# Editing a nanobody against a putative bacterial transcriptional regulator

Target, a putative bacterial transcriptional regulator (possibly one domain): MLIAEVSQKYDITADTLRYYERIGLIPPVNRNASGIRDYTEEDCNWVHFIKCMRNAGLSIEVLVGYVTMFQQGNSTIKARKELLIEQRSQLAEKIKEMQQTLERLDKKICNL

Starting nanobody, numbered sequentially: QVQLQESGGGLVQPGGSLRLSCAASGSIRSIFTMGWYRQTPGNQRELVATIILRYYEEYADSLKGRFTISRENAENTVYLQMNSLKPEDTAIYYCKYRAFDEYGEPEDYWGQGTQVTVSS

All structures and effects on binding here are computed predictions, not measurements.

## Step 1

Q: Binder Y55 contacts target E82 and L83 and hydrogen-bonds to E86, while G104's backbone bonds to target Y19. What does Y55D/G104F do?

A: It is expected to reduce affinity sharply. No reliable pose emerges; aspartate may be repelled by the glutamates, and phenylalanine may crowd Y19.

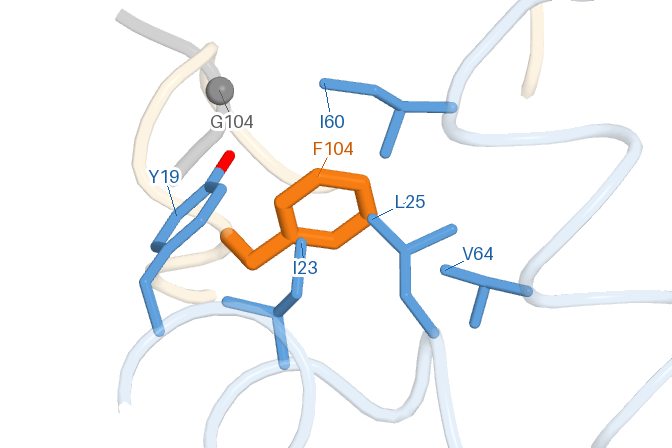
G104F overlaid on the earlier pose near Y19 and I23, with old side chains gray, new ones orange and target residues blue. The close-ups each come from a single predicted structure, whose polar contacts are dashed; the text goes by what most predictions agree on, which may be fewer bonds.

## Step 2

Q: Binder F32 meets target V64, G65 and T68; Y55 bonds to E86; F100 touches I23, I60, E61 and V64; E105 pairs with R22. How does F32V/Y55F/F100Y/E105K fare?

A: Affinity is expected to fall. Although Y100 bonds to target I23's backbone, F55 lacks the hydroxyl for E86 and K105 loses the salt bridge, both plausible costs.

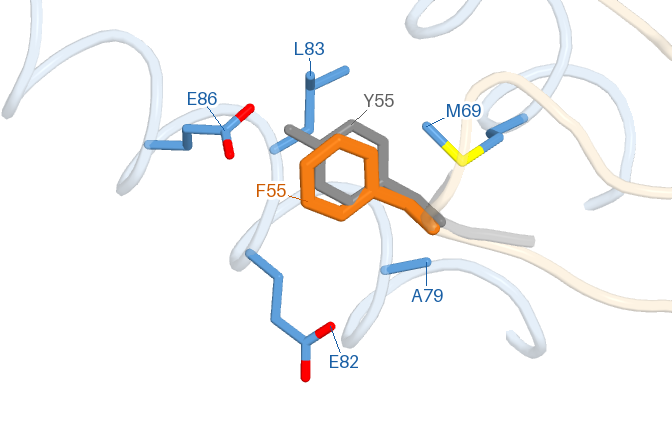
Y55F beside target E82, L83 and E86.

## Step 3

Q: Binder L53 touches target E61 and V62, while Y55, F100 and G104 engage E86, I60 and Y19 respectively. What about L53D/Y55S/F100V/G104S?

A: A large drop in affinity is expected. The binder cannot be placed confidently, perhaps because so much hydrophobic surface disappears.

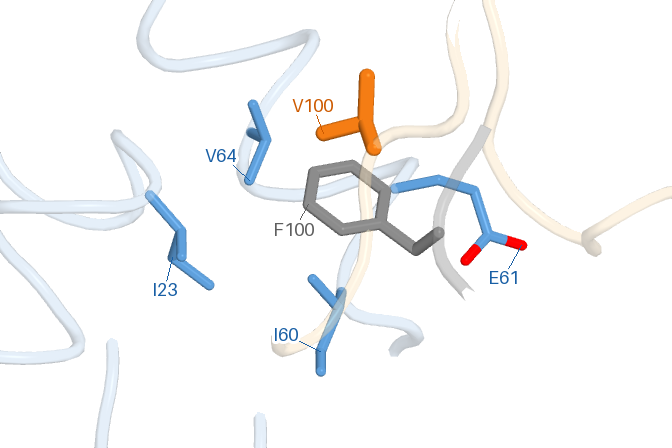
F100V overlaid on the earlier pose near target I23, I60 and V64.

## Step 4

Q: Binder L53 lies against target E61 and V62, and E58 hydrogen-bonds to Q72. What follows from L53T/E58T?

A: This pair is expected to reduce affinity greatly. The pose becomes uncertain, and the shorter threonines may not reach their partners.

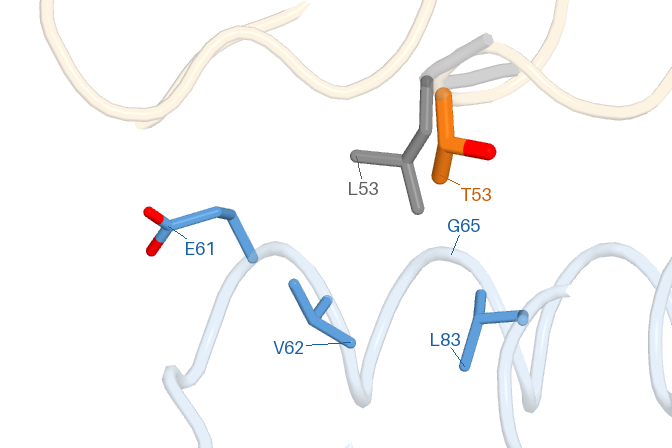
L53T near target E61, V62 and G65.

## Step 5

Q: Binder F32 contacts target V64, G65 and T68, R54 pairs with E86, and Y103 and P106 graze Y19 and I23 respectively. What does F32I/R54K/Y103G/P106L bring?

A: It is expected to enhance affinity and becomes the parent sequence. I32 meets target E61 and V64, K54 keeps the salt bridge, G103 makes no lasting contact, and L106 rests against I23. Binder I52 gains T68, Y55 gains M69, and L53 trades E61 for G65. Better hydrophobic packing may be responsible, though no edit is isolated.

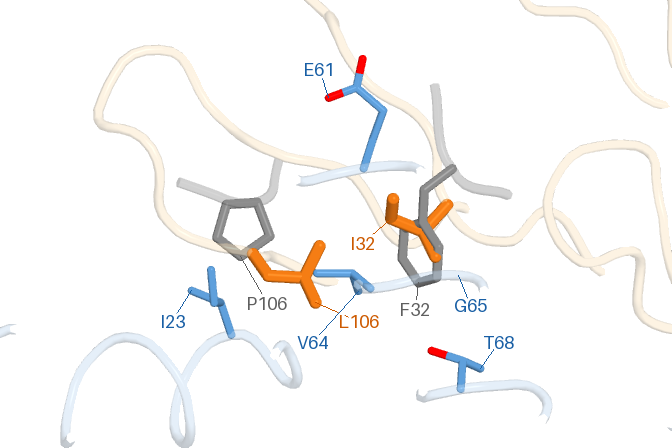
F32I and P106L with target I23, E61 and V64.

## Step 6

Q: Binder L53 touches target G65; Y56 contacts M69, T76 and A79 and bonds to S75; F100 meets I60; E105 pairs with R22. How about L53F/Y56W/F100K/E105Y?

A: Affinity is expected to drop steeply. No dependable pose is found; lysine in a hydrophobic patch and the lost salt bridge are possible causes.

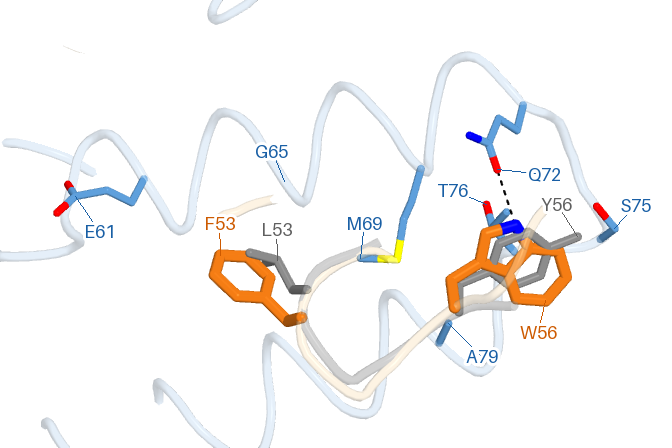
Y56W and L53F near target G65, M69 and S75.

## Step 7

Q: Binder S30 contacts target E61, and T33 brushes T68. What does S30H/T33Y change?

A: It is expected to reduce affinity. H30 hydrogen-bonds to E61, but Y33 finds no stable partner, and binder I52 and F100 lose T68 and V64 respectively. The added bulk may disturb neighboring packing.

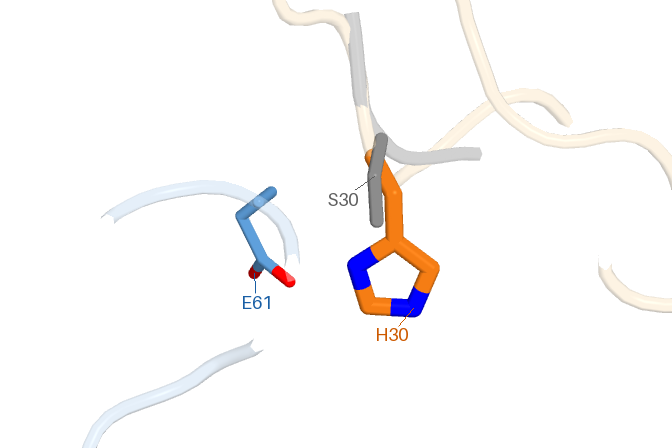
S30H beside target E61.

## Step 8

Q: Binder L53 meets target G65, and F100 covers I23, I60, E61 and V64. What comes of L53P/F100L?

A: The expected loss of affinity is large. Placement is unreliable; proline may distort CDR2, and leucine may fill the patch less well than a ring.

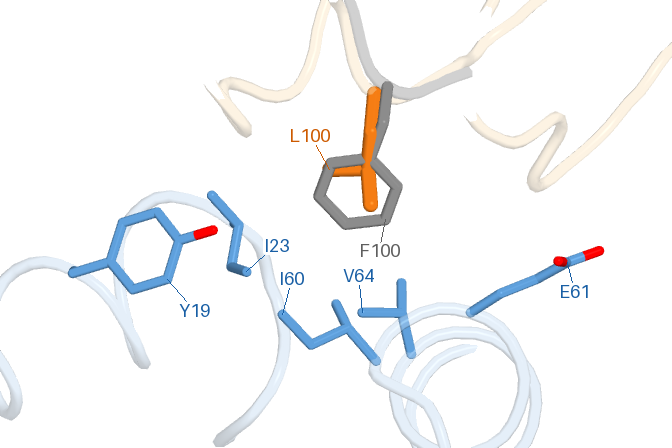
F100L near target I23, I60 and V64.

## Step 9

Q: Binder I32 and F100 share target E61 and V64, G104 bonds to Y19, and L106 touches I23. What does I32A/F100A/G104S/L106I do?

A: It is expected to reduce affinity substantially. S104 and I106 preserve their contacts, but A32 only skims the target and A100 keeps just E61, suggesting that lost hydrophobic coverage is the cost.

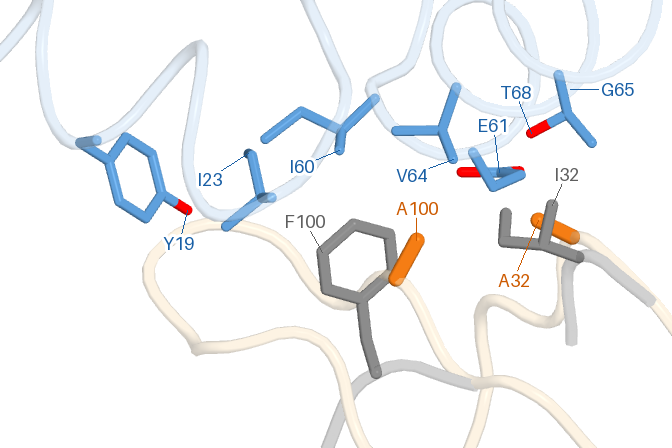
F100A and I32A with target I23, I60, E61 and V64.

## Step 10

Q: Binder S30 sits against target E61, and L53 against G65. How does S30D/L53F compare?

A: Lower affinity is expected. F53 adds target V62 and L83, but binder I52 loses G65 and T68, and D30 puts negative charge beside E61. Crowding or repulsion could explain it.

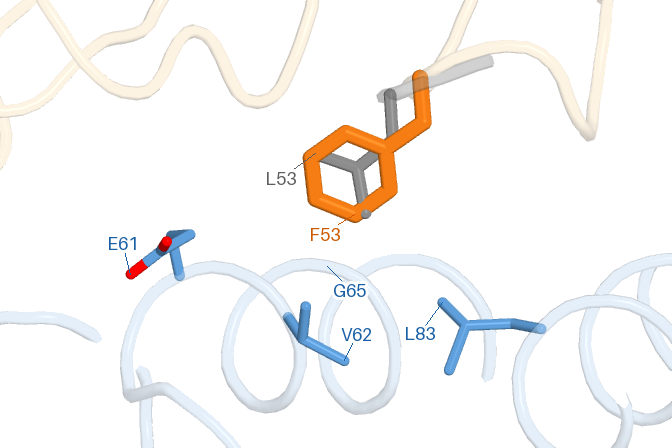
L53F among target V62, G65 and L83.

## Step 11

Q: Binder Y55 and Y56 bond to target E86 and S75 respectively, while F100 and L106 contact I23. What about Y55D/Y56L/F100H/L106I?

A: The set is expected to reduce affinity. The pose shifts: D55 disengages, L56 meets target M69 and L83, and binder K54 and G104 lose their links to E86 and Y19. New bonds from H100 and I106 to the target backbone apparently do not compensate.

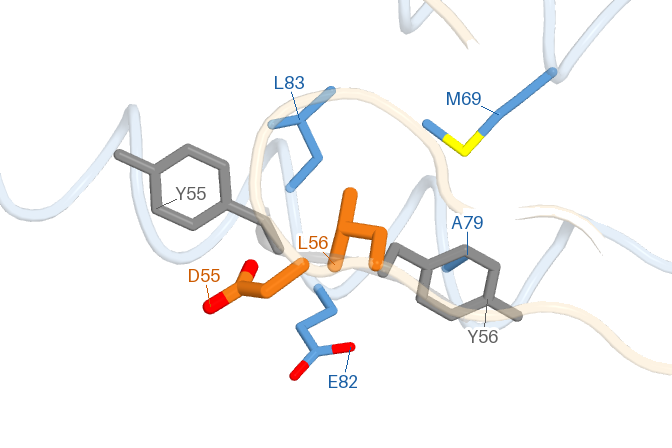
Y56L and Y55D near target M69, E82 and L83, with the old binder overlaid on the new pose.

## Step 12

Q: Binder S30 and I32 touch target E61, L53 touches G65, and Y56 spans M69 to A79. What follows from S30I/I32V/L53A/Y56K?

A: Affinity is expected to fall sharply. No convincing pose remains, possibly because CDR2 gives up both leucine and an aromatic ring.

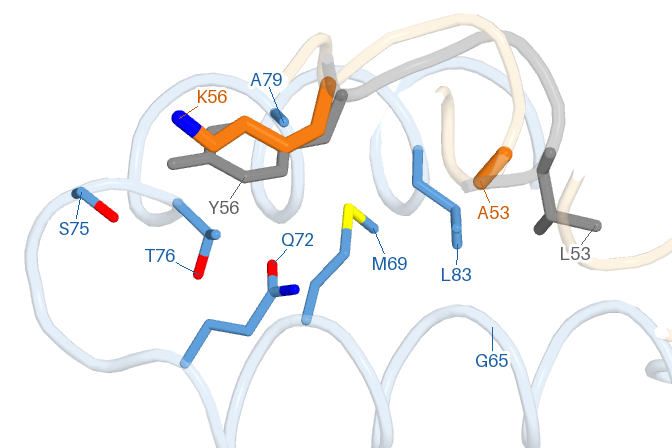
Y56K and L53A near target G65, M69 and S75.

## Step 13

Q: Binder I52 contacts target G65, T68 and M69, with L53 also at G65. What does I52L/L53E yield?

A: It is expected to reduce affinity markedly. The binder's position is uncertain; glutamate may suit neither the nonpolar surface nor nearby target E61.

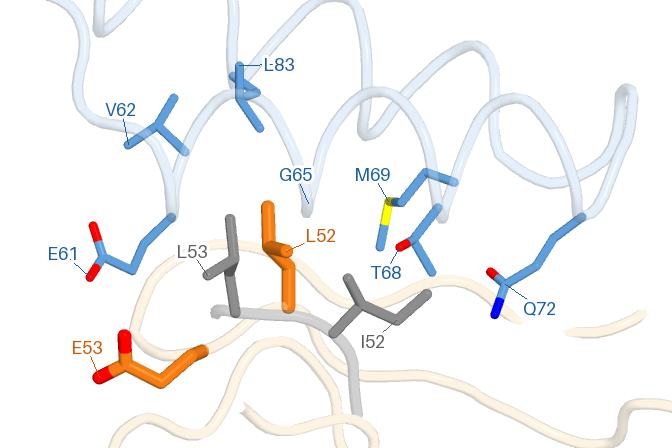
I52L and L53E near target E61, G65, T68 and M69.

## Step 14

Q: Binder T33 grazes target T68, and E107 has no consistent partner. How does T33V/E107Y fare?

A: It is expected to enhance affinity and becomes the parent sequence. V33 still only grazes T68 and Y107 makes no lasting contact, so the contacts do not explain the gain.

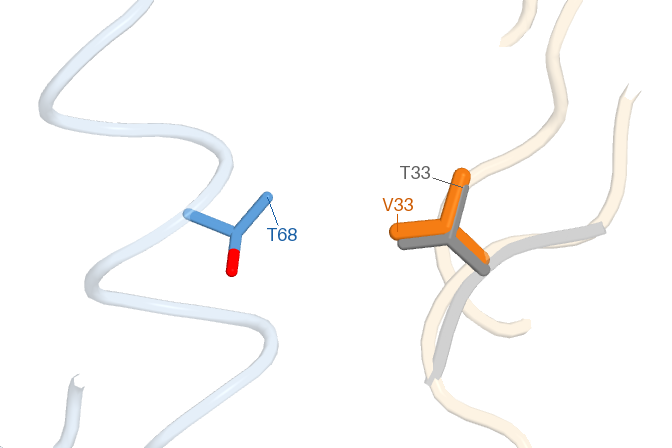
T33V beside target T68.

## Step 15

Q: Binder S30 now hydrogen-bonds to target E61, while E102 has no regular contact. What does S30A/E102R do?

A: Affinity is expected to stay about level, and the parent sequence stands. A30 touches E61 without the bond and R102 remains unengaged, suggesting that this bond matters little.

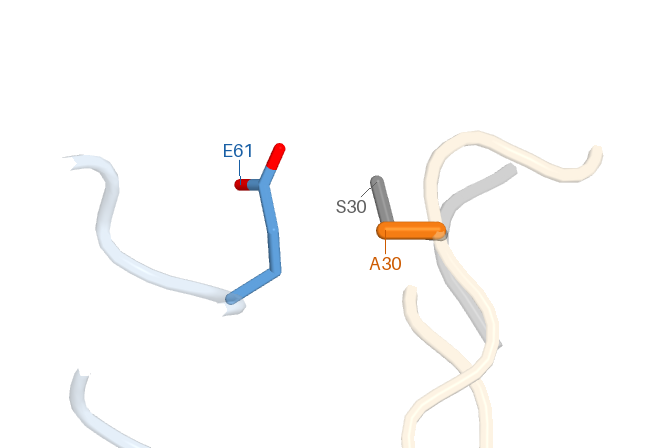
S30A beside target E61.

## Step 16

Q: Binder I52 meets target G65, T68 and M69; Y56 spans M69 to A79; E58 brushes Q72; L106 touches I23. What about I52L/Y56T/E58T/L106M?

A: A steep reduction in affinity is expected. L52, T58 and M106 keep similar contacts, but T56 retains only M69, making the missing tyrosine the likeliest cause.

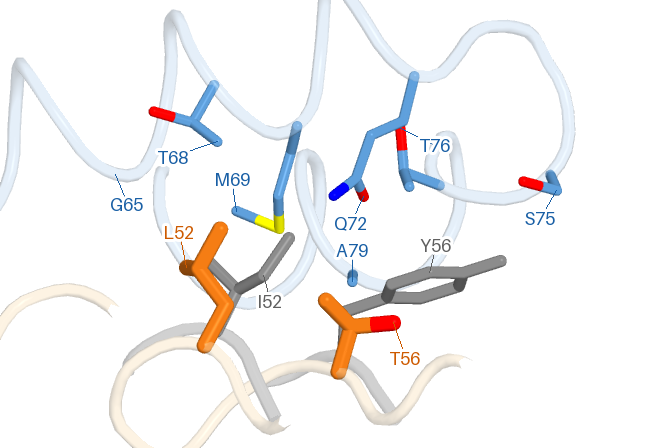
Y56T and I52L near target M69, S75, T76 and A79.

## Step 17

Q: Binder I52 and Y56 contact target M69, while K54 and Y55 engage E86. What comes of I52N/K54N/Y55K/Y56S?

A: It is expected to reduce affinity heavily. No trustworthy pose appears, probably because CDR2 loses much of its packing surface and K54's charge.

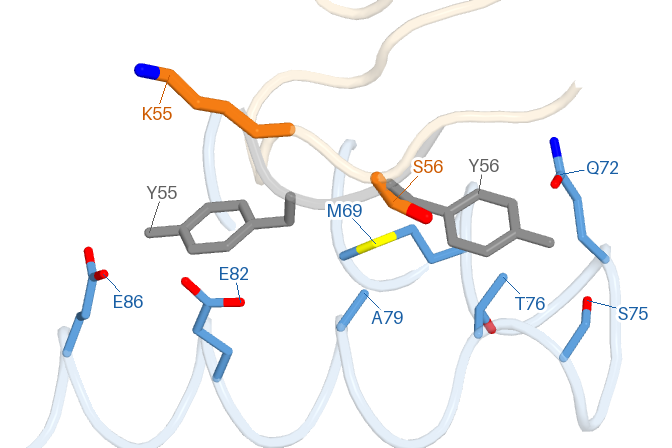
Y56S and Y55K overlaid on the earlier pose near target M69, S75, E82 and E86.

## What the predictions favor

The best design carries F32I/T33V/R54K/Y103G/P106L/E107Y from steps 5 and 14. It is expected to bind far more strongly than the starting nanobody, with moderate confidence in the modelled interface.

Final sequence: QVQLQESGGGLVQPGGSLRLSCAASGSIRSIIVMGWYRQTPGNQRELVATIILKYYEEYADSLKGRFTISRENAENTVYLQMNSLKPEDTAIYYCKYRAFDEGGELYDYWGQGTQVTVSS

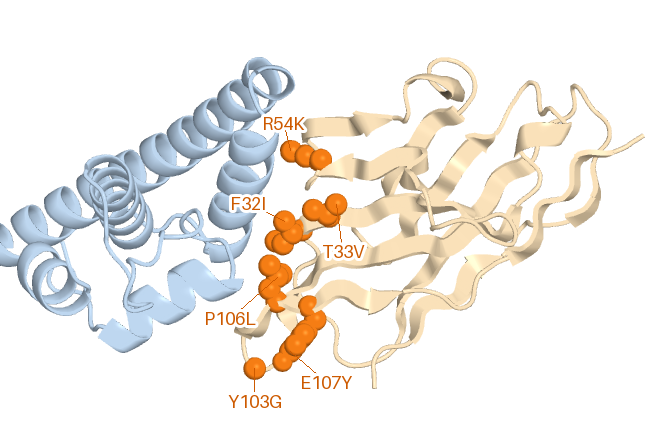
The final complex, with the target pale blue, the binder pale orange and changed side chains as orange spheres.

The predictions favor hydrophobic coverage of the target's helices, though edits always came in groups, so individual preferences are inferred. In CDR3, binder F100 covers target I23, I60 and V64, with L106 also at I23. In CDR1, I32 meets V64. In CDR2, I52 and L53 cover the helix around G65, Y55 lies along E82 and L83, and Y56 spans M69 to A79.

The favored polar links are the hydroxyls of binder Y55 and Y56 to target E86 and S75, a positive residue at 54 for E86, glutamate at 105 for R22, and G104's backbone to Y19.

The predictions disfavor negative charge facing target E61, E82 or E86, and shrinking the binder's aromatic residues. Every variant replacing binder L53, Y55, Y56 or F100 is expected to reduce affinity, even those that add contacts.